The starting design was a 113-residue nanobody modelled against an SCP2 domain-containing protein from Candidatus Bathyarchaeota. All structures and effects on binding described here are computed estimates, not measurements.

Target sequence: MALIKTPKEFFEKILPKRFNPDKAKNIDIIVNIEILGKNGGRWVVIIKNKELKIKEMEHNSPSISLKINEKDYLDIINGKLGGEEAFFSGKIKFKGNISQALRLKDSGLF

Starting nanobody: DVQLQASGGGSVQAGGSLRLSCVASQNILDFQILGWYRQVPGSQRERVALIFQDYPKYAGSVEGRFTISRDNAKNSIYLQMNNLKPEDSAVYYCRANGDNTYWGQGTQVTVSS

Structure prediction before any mutation:
């Protein structure tokens, strides 16, 4: 209903509330997310031992890294643009092993 | 400047097969997403098949009939098209996406009943 207005709001307020530790048993991943734009920045999402940590930083040894423009990211998290569509349209620059990203996508963690 | 050279189109009867090739002028490992689009006159280009690393994605209308693949040593991507139908008739364009998007010149596929 209410649109998420900034990436910082998403990472600090929204994503932690969505996390489902019951689905995290076999997930161990470090995701760097770089968002380009006025309200952009760098976040790391760490899932380990059924715990979620989110920090405004760049991890030195991530499992995967994503880079995306702020507008496209907000469209994804607000449900205006599908994540798979955004990826295959080239809006997400991806580094790392796709199988780890697919495990995270298919896990139901959030 | 990146150039993509598509080939392998032609005319075939329904139920037939064709294999499209696209050769890039630079290392295809420099691109994130490679793939094939198609266009009939008067319509927008539509996505047919894409590949990221070794993970393919297909339009529903071609899934099970078309296979995308890549050969990094030959800087090439391929589209194997089986069980072709008249509605598959189009100009097929290869596309490479990295920091920028590049398109091939297209190759015509015509499927007659």
């Amino acid at each position: 209903m209410a649109l998420i207005k900034t990436p910082k709001e998403f990472f600090e307020k929204i994503l932690p509330k969505r996390f489902n530790p019951d689905k995290a048993k076999n997930i161990d991943i470090i995701v760097n997310i770089e968002i380009l734009g006025k309200n952009g920045g760098r976040w790391v999402v760490i899932i380990k031992n059924k715990e979620l940590k989110i920090k405004e930083m760049e991890h030195n040894s991530p499992s995967i890294s994503l880079k995306i423009n702020e507008k496209d990211y907000l469209d994804i998290i607000n449900g205006k643009l599908g994540g798979e569509e955004a990826f295959f349209s080239g809006k997400i620059k991806f580094k790392g092993n796709i199988s780890q990203a697919l495990r995270l996508k298919d896990s139901g963690l959030f | 400047d990146v150039q993509l050279q598509a080939s392998g189109g032609g005319s075939v009867q329904a139920g037939g097969s064709l294999r499209l090739s696209c050769v890039a002028s630079q290392n295809i490992l420099d691109f994130q997403i490679l793939g094939w689009y198609r266009q009939v006159p008067g319509s927008q280009r539509e996505r047919v098949a894409l590949i990221f690393q070794d993970y393919p994605k297909y339009a529903g209308s071609v899934e099970g009939r078309f296979t995308i693949s890549r050969d990094n040593a030959k800087n090439s991507i391929y589209l194997q098209m089986n069980n072709l139908k008249p509605e598959d008739s189009a100009v097929y364009y290869c596309r490479a996406n990295g920091d920028n998007t590049y398109w091939g010149q297209g190759t015509q596929v015509t499927v007659s009943s």

Numbering runs sequentially along each chain rather than by an antibody scheme, and residues belong to the binder unless assigned to the target.

The nanobody sat on a hydrophobic patch formed by target F87, F88, F94, I98 and L102, covering it with I33 from CDR1 and L50, F52 and Y55 from CDR2. Q32 and Q53 hydrogen-bonded to the target's backbone, while framework R47, CDR2 K57 and CDR3 G98 added polar contacts. Each mutant was made from the best design so far, called the parent, and compared with it.

## Mutant 1: K57N+N97D

K57 formed a salt bridge with target E84 and lay against target F88, while N97 only brushed target G90 and K93. K57N+N97D was predicted to render the binder far less sticky. No reliable pose emerged. Losing the lysine's contacts may have mattered, but the two replacements cannot be separated here.

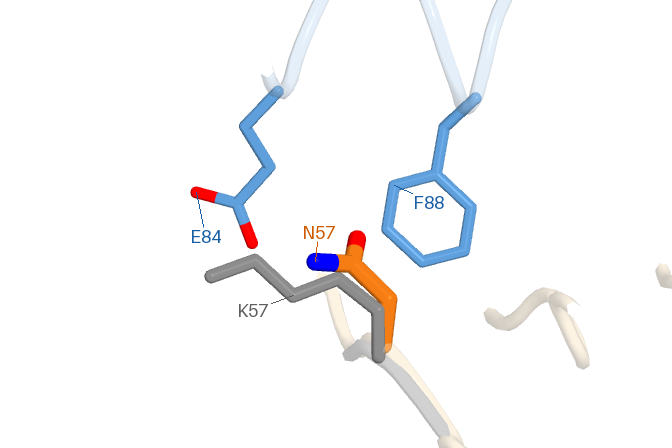
K57N overlaid on the parent's pose near target E84 and F88, with the old side chain gray, the new one orange and target residues blue. Each close-up shows one of several predicted models, with close polar atoms joined by dashes; the text goes by what most predictions agree on, which may be fewer bonds.

## Mutant 2: I33L

I33 rested against target F87 and F88. I33L made the nanobody bind worse in the prediction, and its placement became uncertain. Leucine has the same size as isoleucine but branches farther from the backbone, so shape probably mattered beside these rings.

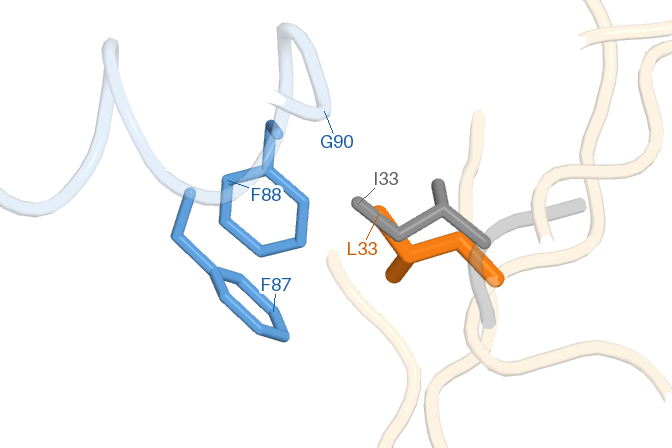
I33L beside target F87, F88 and G90.

## Mutant 3: L50Y

L50 packed against target F88. Bearing L50Y, the binder was expected to bind far less strongly. It could not be placed with confidence; a plausible reason is that the larger, rigid tyrosine crowded the target's ring.

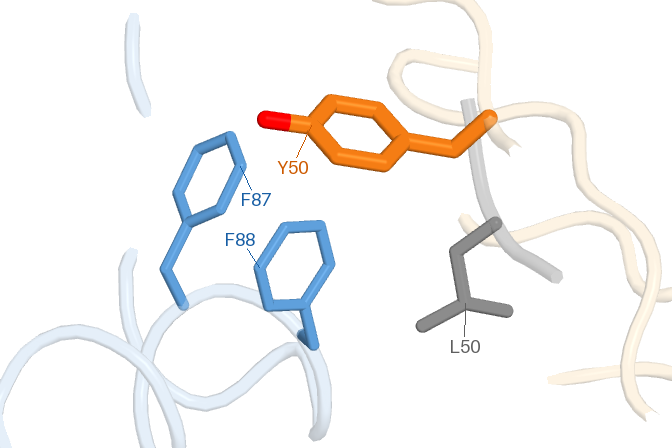
L50Y beside target F87 and F88.

## Mutant 4: I33V+Y55W

I33 contacted target F87 and F88, and Y55 contacted target F88 and L102. I33V+Y55W rendered the modelled binder stickier, and this mutant became the parent.

V33 retained only target F88, but W55 spread across target E84, F87, F88, I98 and L102. R47 also gained a salt bridge with target E85. The broad indole probably covered the hydrophobic patch more fully, although neither replacement was tested alone.

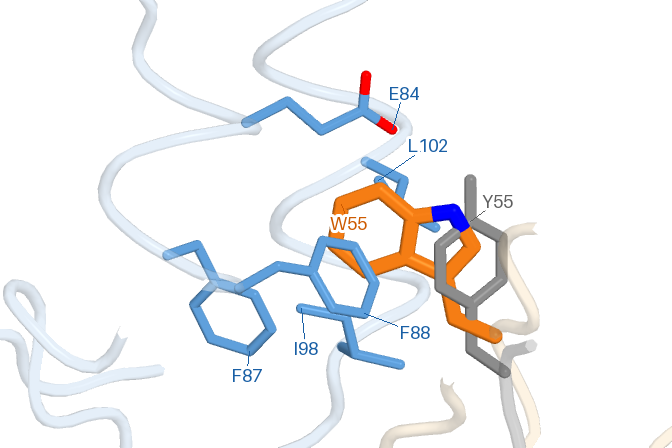
Y55W among target E84, F87, F88, I98 and L102.

## Mutant 5: V33I+Q53E+D54G+G98F

V33 touched target F88, and Q53 hydrogen-bonded to the backbone of target G96 and I98. D54 grazed target I98, as G98 did target K93. Together, the replacements made predicted binding worse.

I33 regained target F87 and F98 made a backbone hydrogen bond to target K93. However, E53 lacked the glutamine's bonds, and W55 lost target F87, I98 and L102. A charged glutamate side chain cannot donate hydrogen bonds, which may explain part of the decline.

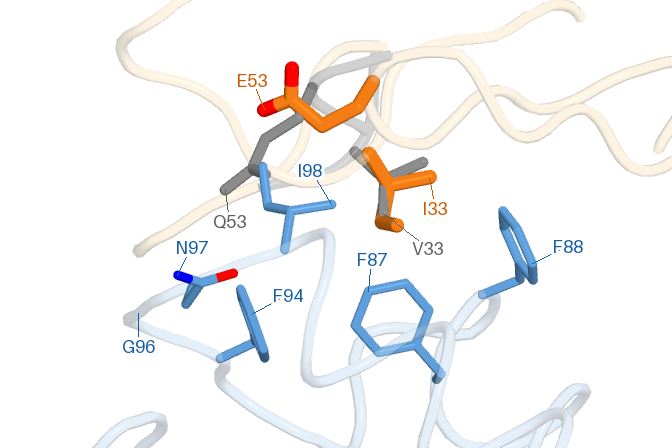
Q53E and V33I with target F87, F88, G96 and I98.

## Mutant 6: F52I

F52 lay against target F87, F94 and I98. With F52I, the binder was predicted to bind far more strongly, and the replacement was carried forward.

I52 kept those partners and added target F88, while Q32 shifted its packing from target F87 to F94. A compact, branched side chain apparently fitted among the target's rings better than another ring did.

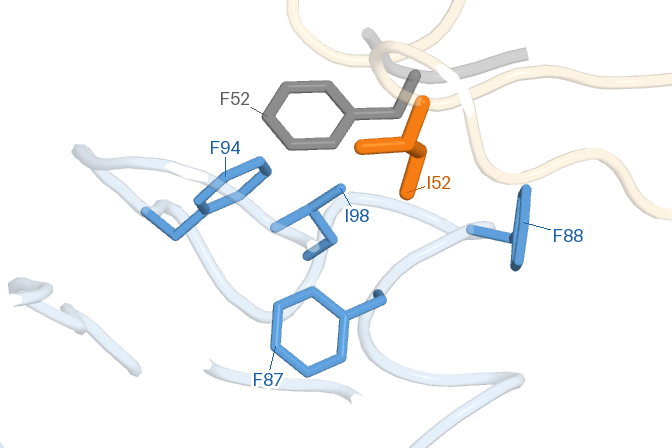
F52I among target F87, F88, F94 and I98.

## Mutant 7: P56I+N97V+N100D+T101S

P56 lightly touched target F88, and N97 target G90 and K93; N100 and T101 had no lasting contact. The combination increased predicted stickiness and became the parent.

Of the new residues, only V97 even grazed the target. Elsewhere, Q32 and V33 gained packing with target F87, and R47 with target F88, while I52 lost target F94 and W55 lost target E84 and F87. These mixed changes do not clearly explain the gain.

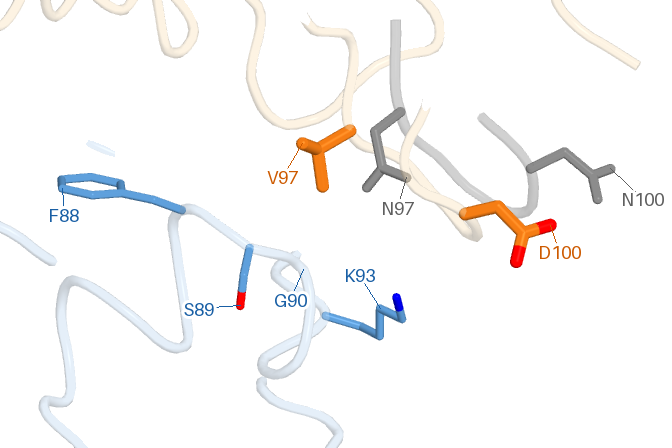
N97V and N100D with target F88, S89, G90 and K93.

## Mutant 8: Q32F+L50M+I52V+G98S

Q32 hydrogen-bonded to the backbone of target F87, I92 and F94. L50 and I52 sat on the hydrophobic patch, and G98's backbone bonded to target K93. These replacements made computed binding far worse.

M50, V52 and S98 preserved their predecessors' contacts, but F32 merely skimmed target F87 and I92. The loss of glutamine's hydrogen bonds is the likeliest cause, though it was not isolated.

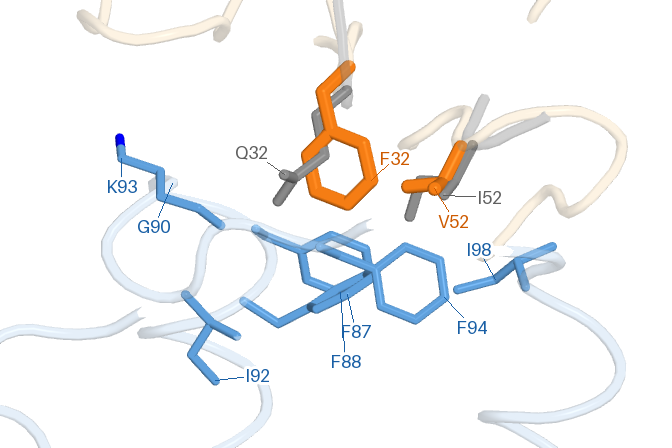
Q32F and I52V with target F87, F88, I92, F94 and I98.

## Mutant 9: V33A+R95S

V33 nestled against target F87 and F88, whereas R95 just reached target F88 and S89. Carrying V33A+R95S, the binder was expected to bind far less strongly. No dependable pose was found. Both side chains became shorter, perhaps leaving the target's rings poorly covered.

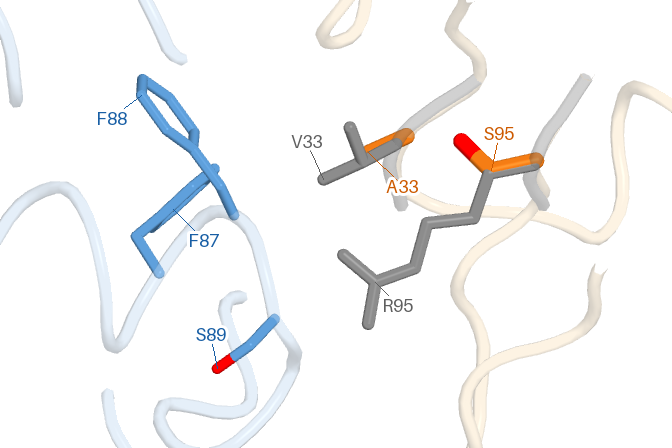
V33A and R95S overlaid on the parent's pose near target F87, F88 and S89.

## Mutant 10: Q32M+I52M

Q32 bonded to the target's backbone, and I52 contacted target F87, F88 and I98. Q32M+I52M left the binder far less sticky in the prediction.

The pose shifted: M32 had no stable contact, M52 lay on target I98, S99 and L102, and Q53 lost its backbone bonds. Methionine cannot reproduce an amide's hydrogen bonding, so the binder may have lost an anchor, though either replacement could have moved it.

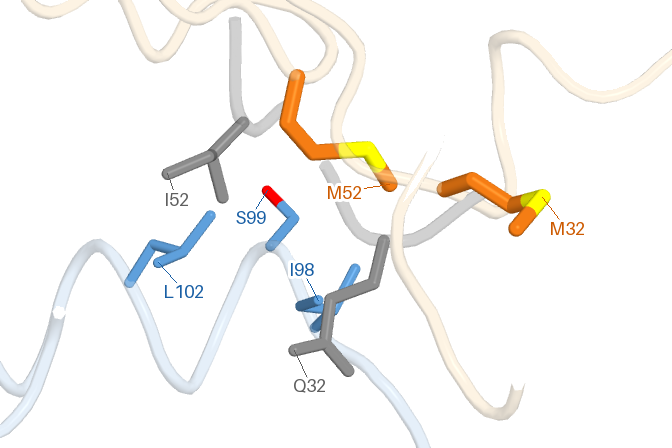
I52M and Q32M with target I98, S99 and L102, the parent overlaid on the new pose.

## Mutant 11: Q53Y+G98N

Q53 bonded to the backbone of target G96 and I98, and G98 to target K93. Q53Y+G98N was predicted to make the nanobody bind far worse. Its position was unresolved, but a bulky tyrosine probably could not recreate glutamine's bonding geometry. A contribution from G98N remains possible.

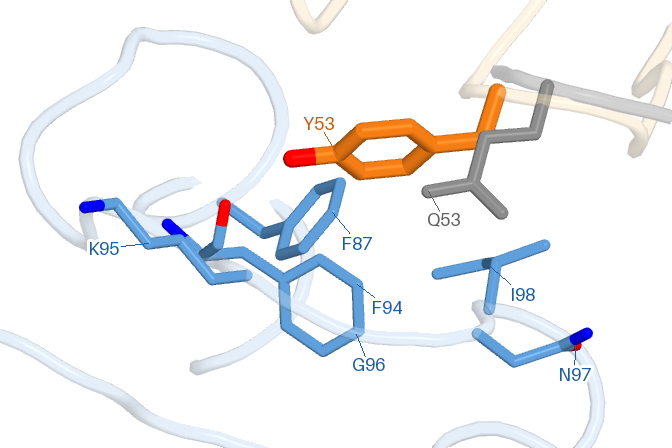
Q53Y overlaid on the parent's pose near target F94, G96, N97 and I98.

## Mutant 12: V33N+L50I+V97A+G98R

V33 and L50 both packed against target F88, with V33 also reaching target F87. V97 made glancing contacts, and G98 bonded to target K93. Bearing these replacements, the modelled binder bound far less strongly.

N33 hydrogen-bonded to the backbone of target F87 and F88, while Q32 lost its hold on target F87. I50 and R98 kept the earlier contacts. The new hydrogen bonds seemingly did not repay the lost hydrophobic packing.

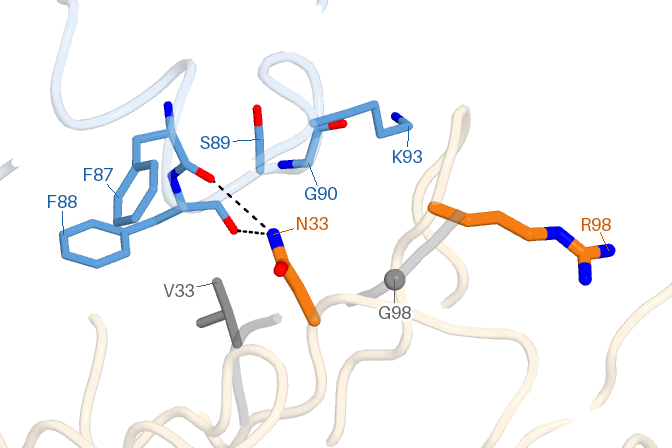
V33N and G98R with target F87, F88 and K93.

## Mutant 13: Q32E+L50I

Q32 engaged the backbone of target F87, I92 and F94, and L50 touched target F88. Q32E+L50I sharply reduced predicted stickiness, leaving no trustworthy pose. Glutamate keeps glutamine's shape but swaps a donor for a negative charge, probably a poor match for backbone carbonyls. L50I may also have contributed.

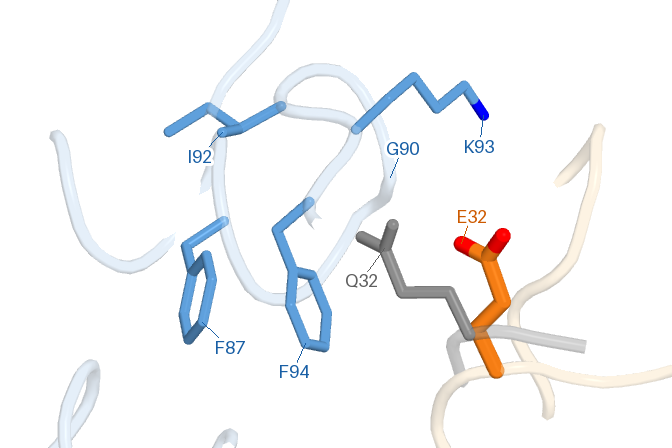
Q32E beside target F87, I92 and F94.

## Mutant 14: L50Y+I52T+V97K+D99H

L50 and I52 covered the hydrophobic patch, V97 brushed its edge, and D99's backbone bonded to target K93. This set made the nanobody bind far worse in the model.

The binder moved, with Y50 hydrogen-bonding to target E84, T52 to target S99, and K97 lying on target F87 and F88. H99 lost steady contact, and Q32 and Q53 each lost some backbone bonding. The new arrangement was apparently a poor substitute for the old anchors.

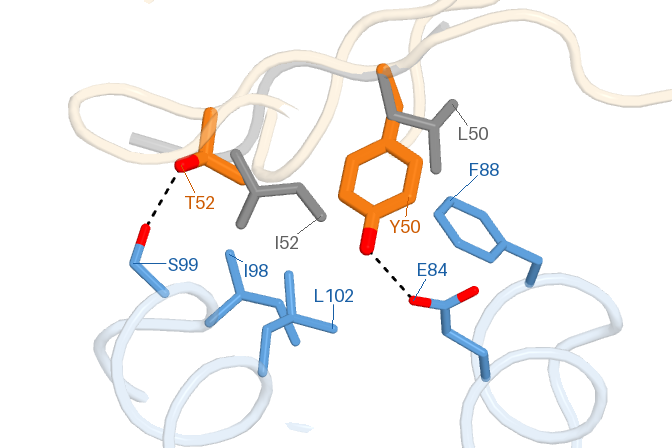
I52T and L50Y with target E84, F88, I98, S99 and L102, the parent overlaid on the new pose.

## Mutant 15: D54T

D54 made only slight contact with target I98. With D54T, the binder was expected to bind with about the same strength, and the parent was retained. T54 only grazed target I98 and S99, suggesting that this position contributed little.

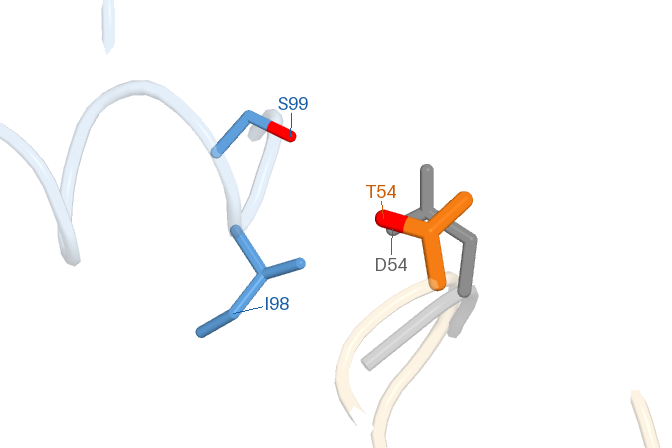
D54T near target I98 and S99.

## Mutant 16: K57A

In this parent, K57 lay against target F88 without the starting design's salt bridge. K57A rendered the binder far less sticky by prediction. A57 made no lasting contact, and V33 lost target F87. Lysine's long hydrocarbon stem probably helped enclose target F88, a role alanine is too short to fill.

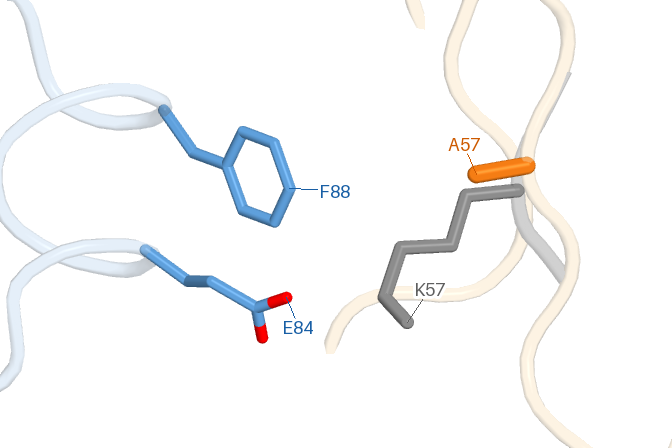
K57A near target E84 and F88.

## Mutant 17: Q32V+D54W+R95Q+G98Y

Q32 bonded to the target's backbone and G98 to target K93, while D54 and R95 made marginal contacts. The replacements made expected binding far worse. Without a credible pose the cause is uncertain, although valine's inability to form side-chain hydrogen bonds fits the other mutants at position 32.

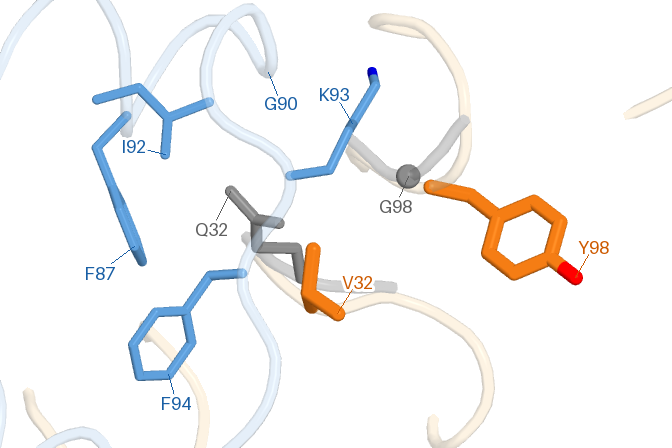
Q32V and G98Y overlaid on the parent's pose near target F87, I92, K93 and F94.

## Mutant 18: Q53I

Q53 packed against target I98 as well as bonding to the backbone of target G96 and I98. Bearing Q53I, the binder was computed to bind far less strongly, and it had no well-defined pose. This single replacement suggests that hydrophobic bulk could not stand in for the amide's hydrogen bonds.

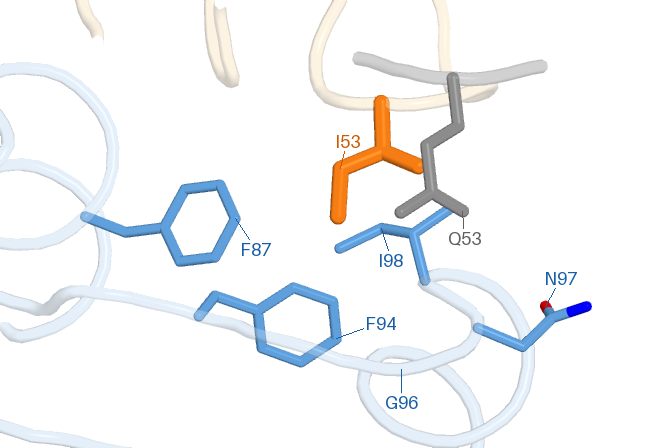
Q53I overlaid on the parent's pose near target G96, N97 and I98.

## Mutant 19: L50P+K57Y+R95L+V97I

L50 and K57 both pressed against target F88, which R95 and V97 touched only lightly. The combination was predicted to render the binder far less sticky, and its placement was unreliable. Proline may have distorted the strand at position 50 while the lysine's packing was also lost, but no one replacement can be blamed.

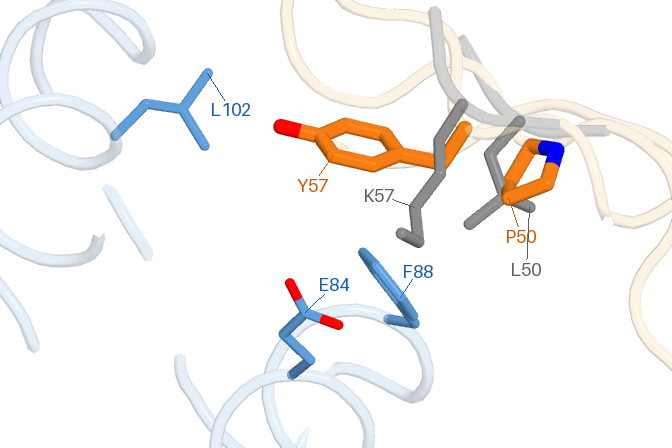
K57Y and L50P overlaid on the parent's pose near target E84, F88 and L102.

## The final design and the target's preferences

The best design was mutant 7, carrying I33V+F52I+Y55W+P56I+N97V+N100D+T101S relative to the start. It had a confidently modelled interface and was predicted to bind far better than the starting nanobody.

Final sequence: DVQLQASGGGSVQAGGSLRLSCVASQNILDFQVLGWYRQVPGSQRERVALIIQDWIKYAGSVEGRFTISRDNAKNSIYLQMNNLKPEDSAVYYCRAVGDDSYWGQGTQVTVSS

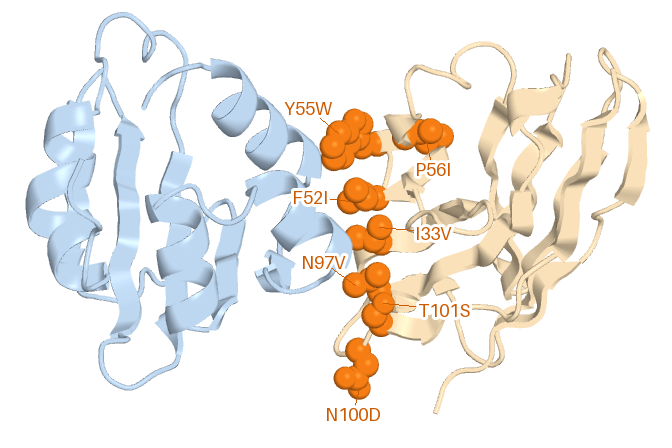
The final complex, with the target pale blue, the binder pale orange and side chains that differ from the start as orange spheres.

The predictions favor closely fitted hydrophobic cover over target F87, F88, I98 and L102. Isoleucine at binder position 52 has the clearest support, while valine at 33 and tryptophan at 55 were favored as a pair. Leucine at 50 and the long lysine at 57, together with R47, complete the packing around target F88.

Beside that patch, they favor glutamines at 32 and 53, whose amides can hydrogen-bond to the target's backbone. Every mutant lacking either had weaker predicted binding, though only Q53 was replaced alone. G98 and D99 reach target K93 through their backbones, so their side-chain preferences are less clear, and position 54 tolerated threonine.

The predictions argue against giving up either glutamine, cutting back K57, or placing leucine at 33, tyrosine at 50 or phenylalanine at 52. They also discourage adding polar contacts at the expense of packing on the target's phenylalanines.